The site on this target, a nuclear transport factor 2 family protein from Nocardia, posed a problem of mixed chemistry. Exposed backbone along a loop and strand lay beside nonpolar side chains, a short helix and two basic residues. A binder had to cover the nonpolar surface while replacing the hydrogen bonds that the polar groups would otherwise make with water.

The target sequence was: MSTGADGVEVVLRYLAASNAGDRAAVEELLADEATFTLWGRLPVSGTTVGKRAIVESLMPGARKLFQPGTLQLRPLHVMADGDHVVAEVHAEGTSAAGTAYDTQYCMVFQVCDGQILAVREYMDTSYAETVLCPHL

The starting design, a 76-residue minibinder, was: MSVEVTEEILEKAERLHELMKEKEAKGEPSPLNVDMLLHIFNNLRANADSDDPMVVAQKEYKFKLLEKAEKELGVE

In silico complex, binder last:
Amino acid sequence: MSTGADGVEVVLRYLAASNAGDRAAVEELLADEATFTLWGRLPVSGTTVGKRAIVESLMPGARKLFQPGTLQLRPLHVMADGDHVVAEVHAEGTSAAGTAYDTQYCMVFQVCDGQILAVREYMDTSYAETVLCPHL
Amino acid sequence: MSVEVTEEILEKAERLHELMKEKEAKGEPSPLNVDMLLHIFNNLRANADSDDPMVVAQKEYKFKLLEKAEKELGVE
């Protein structure tokens, strides 16, 4: 079956499920051994190994940096190259302290057999730290 | 300047996670919330043996986050 178009669809479904807070859908889209990597010096930084660690600690920890339900990750451009999908994403929300959060991410996904094997999320970490992690 | 993830550091991270559970029912929001402390514990454990310079820098930062959590929880 097609690989590039299928990968883009998986990533779009992942972002939609994440925006909806649909944990079950997110879990179905992640491979059991998926990794999630963020760079820089944020509490979330580093590589998280395994679907369980991603959905049980990384994602809930990150979500608590925002007022509930306010974070939206809107795809701007999504491109595939083999099993990799790159998404430019507009991230918008309200921090837990009530500060407007408005930035862009570059997210790189590796997709195989309808599941995400790896996510690498790049962002302006200085902006993210300033808005989401006051007093750290 | 050691970034060794010892059993003592892992036990500290786990203890801080449990203490934060107790306080979050009454506490204020913090970037070092219950789920974030669990993430820090899992990440330090998973990457304990890595000497990759980027991973070493991230481990150093997480040690500082644990020190911050100790101060916030009053357990110094």

The binder met the target mainly through its second and third helices and the loop preceding helix 2. Each mutant was made from, and compared with, the working design, the best obtained up to that point. All structures and outcomes here were predicted, and no affinity was measured.

Computed scoring of the first mutant, V34→I + H39→D, placed it below the starting design. In helix 2, V34 had only grazed target K64, whereas H39 had hydrogen-bonded to the backbone of target P43 and V44 and lain against V44, S57 and L58. The mutant had no reliable pose. A short carboxylate in this partly nonpolar setting was the likelier cause, although the changes were not separated.

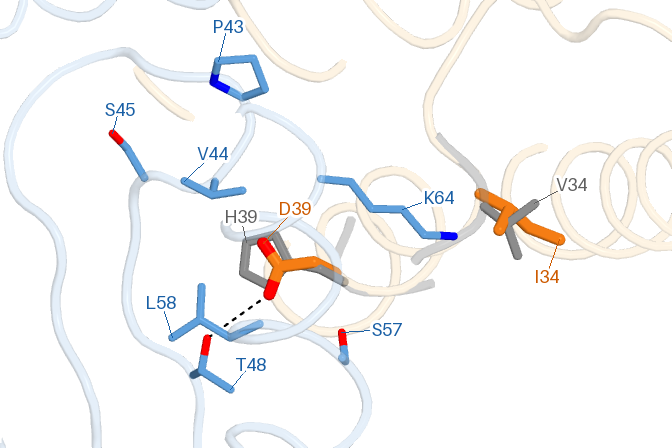
V34→I + H39→D near target V44, S57, L58 and K64, with old side chains gray, new ones orange and target residues blue. Throughout, dashed lines are the polar contacts of just the one model drawn; the text goes by what most predictions agree on, which may be fewer bonds.

Bearing L38→M, the binder was predicted to bind with about the same strength. Both side chains rested on target S57 from helix 2, so the more flexible methionine apparently added nothing. Leucine was retained.

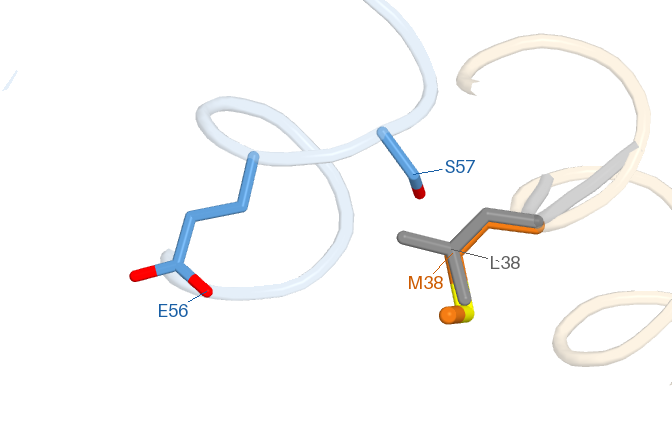
L38→M beside target E56 and S57.

On prediction, Q58→F made binding much weaker. Q58, in helix 3, had lightly brushed target L38, W39, G40, S45 and G46, and the mutant could not be placed with confidence. Light contact evidently did not imply spare room, and a rigid ring may have been too bulky so near the target backbone.

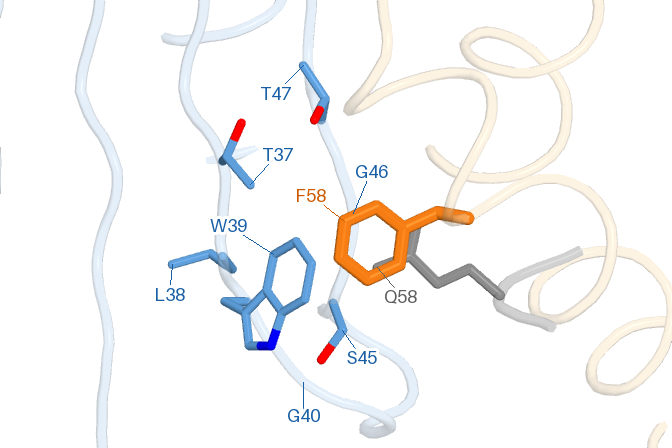
Q58→F among target L38, W39, G40, S45 and G46.

Predicted binding by the K64→E mutant surpassed that of the working design. Binder K64, in helix 3, had lacked a steady partner, but glutamate formed a salt bridge with target R41, plausibly turning repulsion into attraction. Elsewhere, binder H39 gained hydrogen bonds to target T48 and the S45 backbone, and binder K62 gained one to the target S45 side chain, while binder L65 lost contact with target L136. The change was carried forward.

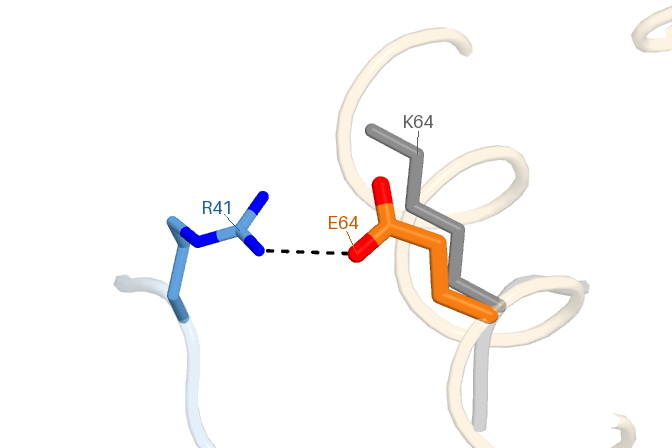
K64→E opposite target R41.

The next mutant was N33→R + K68→E, and its modelled hold on the target was much looser. Loop residue N33 had hydrogen-bonded to the backbone of target G61 and touched target K64, while K68 in helix 3 had leaned on target L136. No dependable pose emerged, so the bulk of arginine near a target lysine and the charge reversal both remained possible causes.

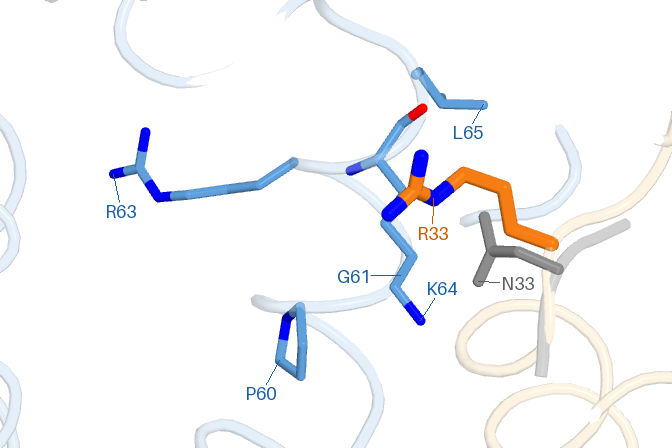
N33→R near target P60, G61 and K64.

With M54→K, predicted recognition of the target continued essentially unaltered. Methionine in helix 3 had lain against target W39, whereas lysine found no lasting contact, which suggested that this packing contributed little. M54 stayed.

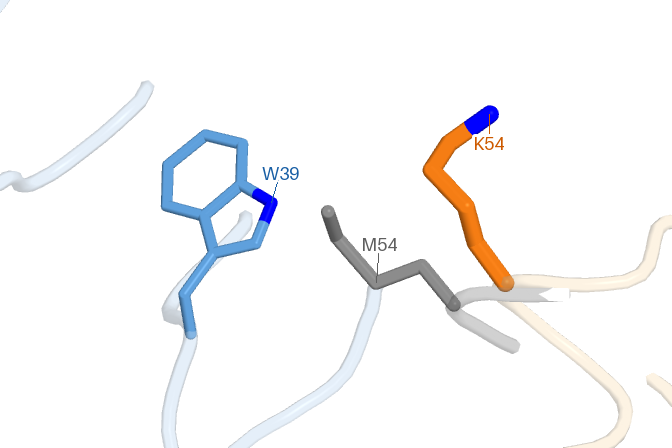
M54→K beside target W39.

The calculation ranked P31→E below the working design. The loop proline had rested on target L136, but glutamate only skimmed H135 and L136. Binder N33 lost its hydrogen bond to target G61, and binder H39 lost those to target S45 and T48. Removing the rigid proline may therefore have disturbed the seating of helix 2.

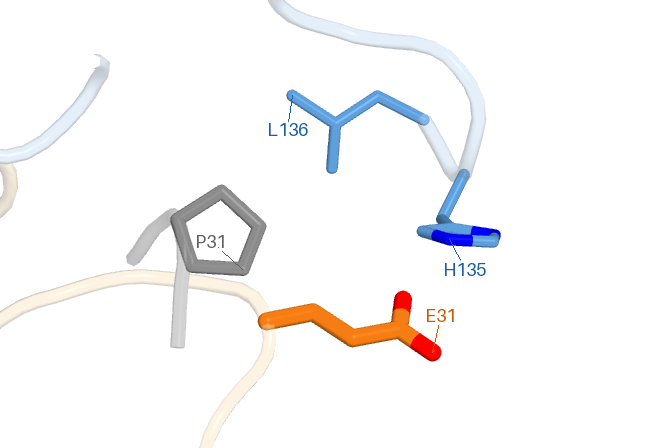
P31→E near target H135 and L136.

Carrying M36→I + K62→Q, the binder was expected to bind far more strongly. In helix 2, isoleucine kept methionine's contacts with target P43, V44 and G61 but not L65. In helix 3, glutamine kept lysine's hydrogen bond to the target S45 backbone but not that to its side chain. Binder H39 and L65 lost contacts with target P43, yet helix 2 engaged further along its length: binder N42 met target A53, N43 hydrogen-bonded to target T48, and A46 met target V49. A compact branched residue may have let the helix settle, or removing a charge may have eased burial. Neither change was isolated, and both were kept.

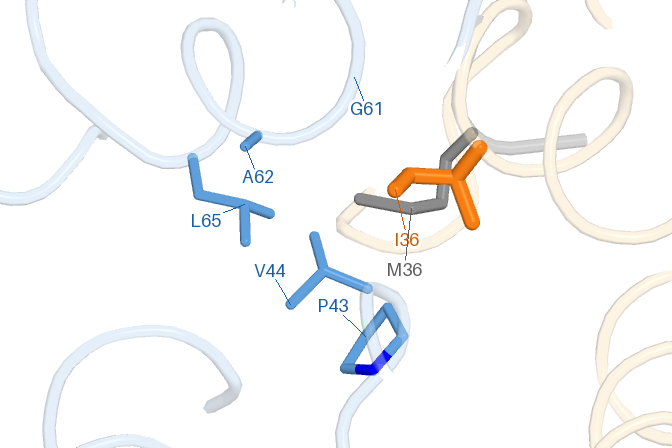
M36→I against target P43, V44, G61 and L65.

Repeated in this new background, P31→E made no clear difference to predicted binding. Where proline had touched only target L136, glutamate now lay against C133, H135 and L136 and hydrogen-bonded to the backbone of the last two. Binder M54 also reached target T37, while N33 again lost its bond to target G61. Gains and losses appeared to cancel, and the working design kept proline.

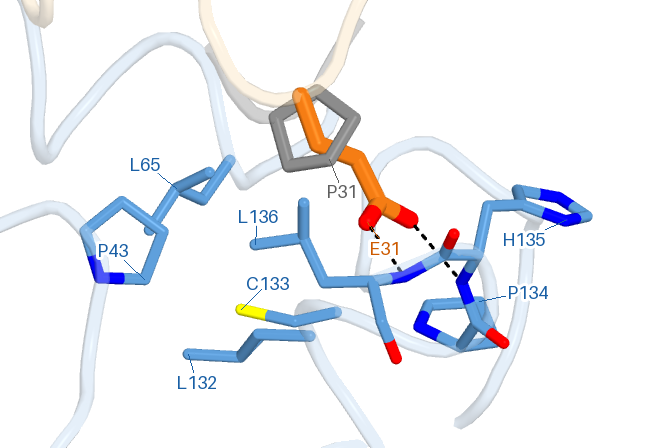
P31→E alongside target C133, H135 and L136.

Computed binding by D35→E + N43→S trailed that of the working design. Both positions lay in helix 2. Glutamate preserved aspartate's contact with target P60 and salt bridge to K64, adding packing against S57 and K64. Serine preserved asparagine's bond to the target T47 backbone but lost that to T48. Binder Q58 also lost its hydrogen bonds to target T47, although I36 gained contact with target L65. The thinner polar network may have outweighed the added packing, but neither change was tested alone.

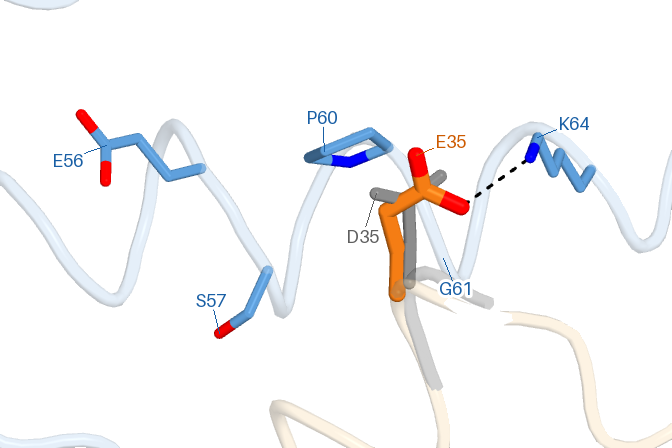
D35→E near target S57, P60 and K64.

The pair H39→F + N47→K, also in helix 2, left the predicted hold far looser. Phenylalanine lay against target V44, L58 and G61 but could not reproduce histidine's hydrogen bonds to V44, S45 and T48. Lysine gave up asparagine's bond to the target T47 backbone and scarcely reached S45. The binder shifted, finding new contacts with target G40, K64 and C133 while losing others, including the salt bridge from its E24 to target K64. Either change could have loosened the polar anchoring.

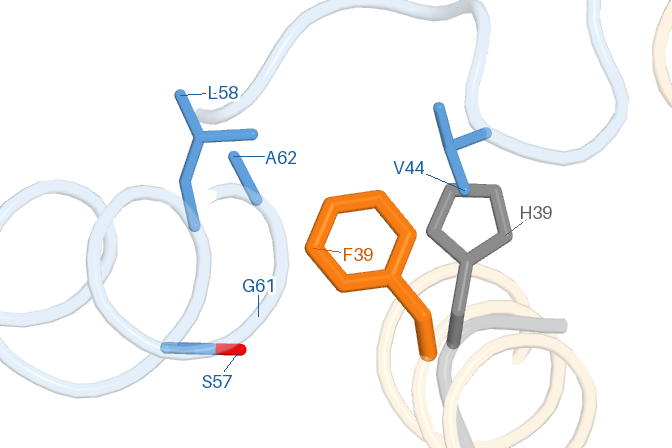
H39→F among target V44, L58 and G61.

When H39→Y was made alone, predicted recognition deteriorated sharply, and no trustworthy pose was found. Tyrosine can hydrogen-bond, but only from the tip of a longer ring. Together with the aspartate and phenylalanine mutants, this suggested that the space between target V44, T48 and L58 suited both the size and the polar geometry of histidine.

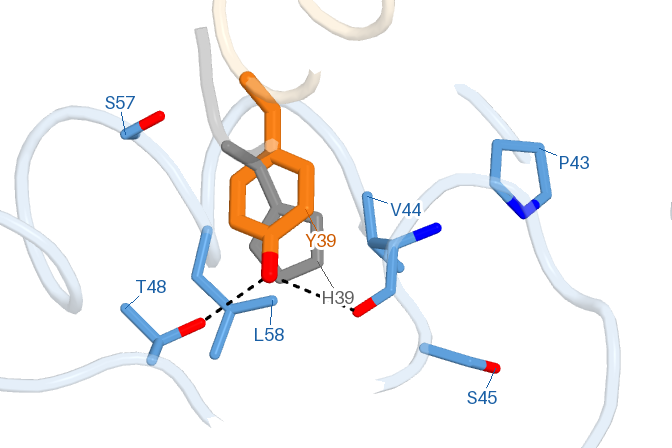
H39→Y among target V44, S45, T48 and L58.

Scoring of the D35→W model put it below the working design. Tryptophan exchanged aspartate's contacts with target P60 and K64 for packing against V44, S57, L58 and G61 and hydrogen bonds to S57. Binder Q58 gained contact with target W39, but E24 lost its salt bridge to target K64, and P31 and L32 parted from target L136. The added surface apparently could not repay the loss of both ion pairs and the loop contacts.

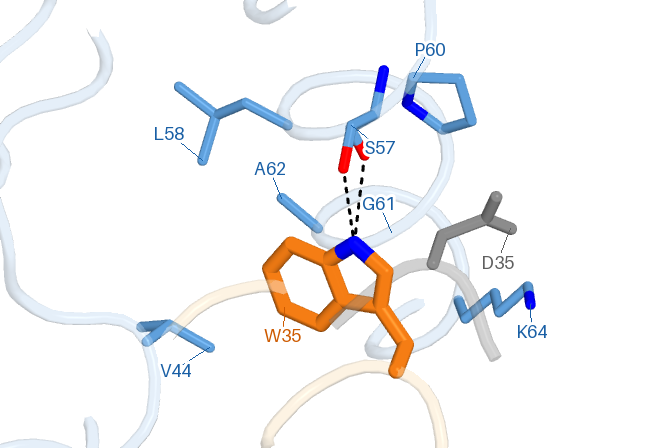
D35→W near target V44, S57, L58, G61 and K64.

With P31→R, the binder was predicted to bind less strongly. Arginine made only glancing contact with target H135 and L136, in place of proline's packing against L136. As with glutamate in its first test, a flexible side chain that failed to engage the target's C terminus seemed a poor exchange for proline.

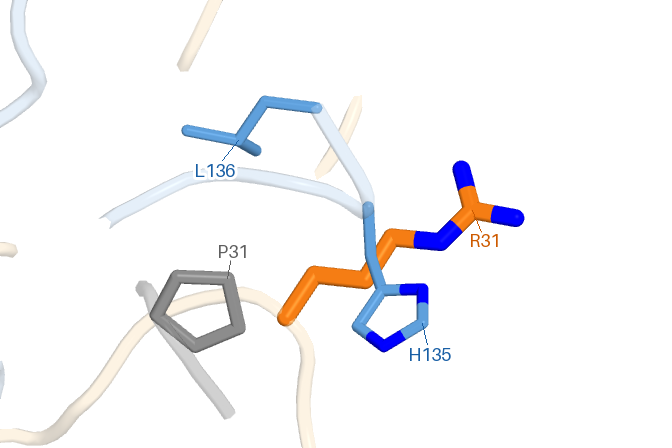
P31→R near target H135 and L136.

According to the prediction, I36→F + M54→Q made binding far weaker. I36 had fitted against target P43, V44 and G61, and M54 against target W39, but the mutant had no credible placement. Since position 54 had tolerated lysine, crowding by phenylalanine was the more probable explanation, though an unproven one.

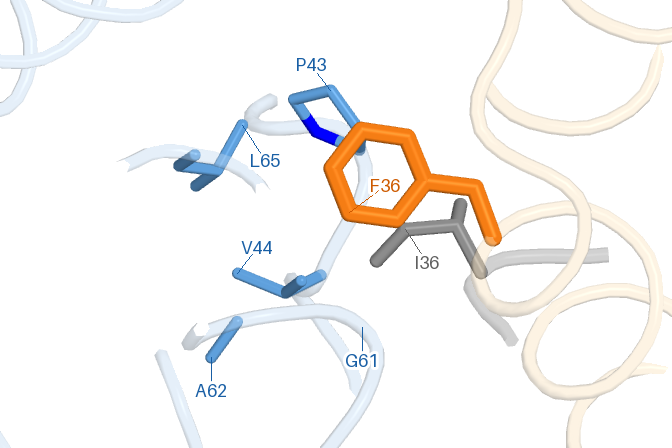
I36→F against target P43, V44, G61 and L65.

Modelled binding by P31→E + Y61→W exceeded that of the working design. Glutamate replaced proline's packing on target L136 with contacts to C133 and H135 and hydrogen bonds to the H135 and L136 backbone. In helix 3, tryptophan covered target R41 and L42 as tyrosine had, but its backbone hydrogen bond went to L42 instead of R41. Binder N33 once more lost its bond to target G61. Because P31→E alone had been neutral in this background, the gain probably depended on tryptophan, by itself or together with glutamate. Both changes were kept.

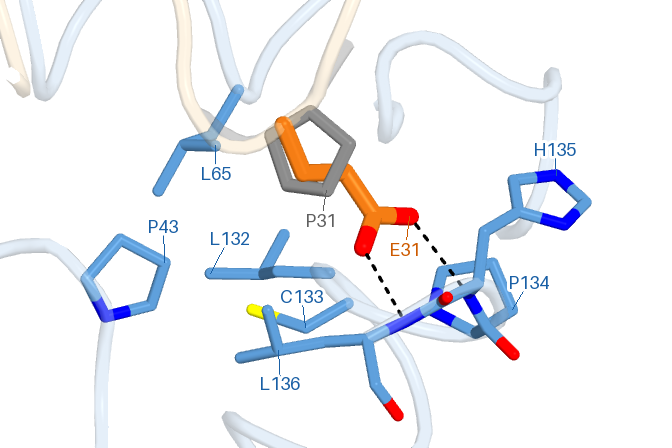
P31→E beside target C133, P134, H135 and L136.

This mutant was the best design overall, combining P31→E + M36→I + Y61→W + K62→Q + K64→E. It was predicted to bind far better than the starting design, through a confidently modelled interface.

Its sequence was: MSVEVTEEILEKAERLHELMKEKEAKGEPSELNVDILLHIFNNLRANADSDDPMVVAQKEWQFELLEKAEKELGVE

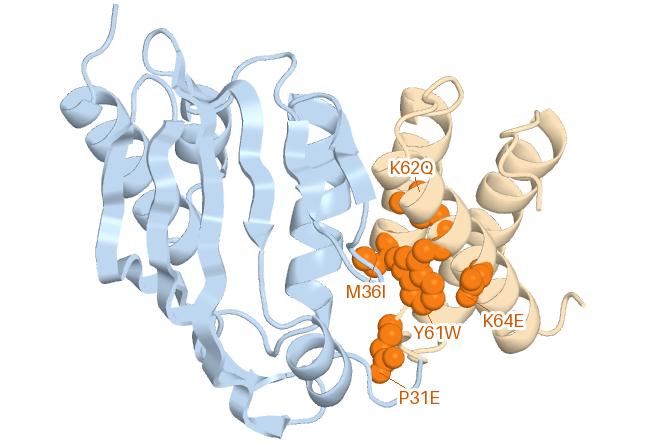
The final complex, with the target pale blue, the binder pale orange and side chains that differ from the start as orange spheres.

Overall, the predictions favored a binder centered on histidine at 39, bonded to target V44, S45 and T48, with a compact nonpolar residue at 36 against target P43, V44 and G61. Around these, they favored neutral amides at binder positions 43, 47, 58 and 62 to satisfy the exposed target backbone. Acidic residues at binder 24 and 35 suited target K64, another at binder 64 suited target R41, and tryptophan at 61 covered target R41 and L42. Binder positions 38 and 54 tolerated the single changes tried, while glutamate at 31 was acceptable only when it engaged the target's C terminus. The predictions disfavored replacing H39, placing arginine at 31, and introducing large aromatic rings at 35, 58 and probably 36.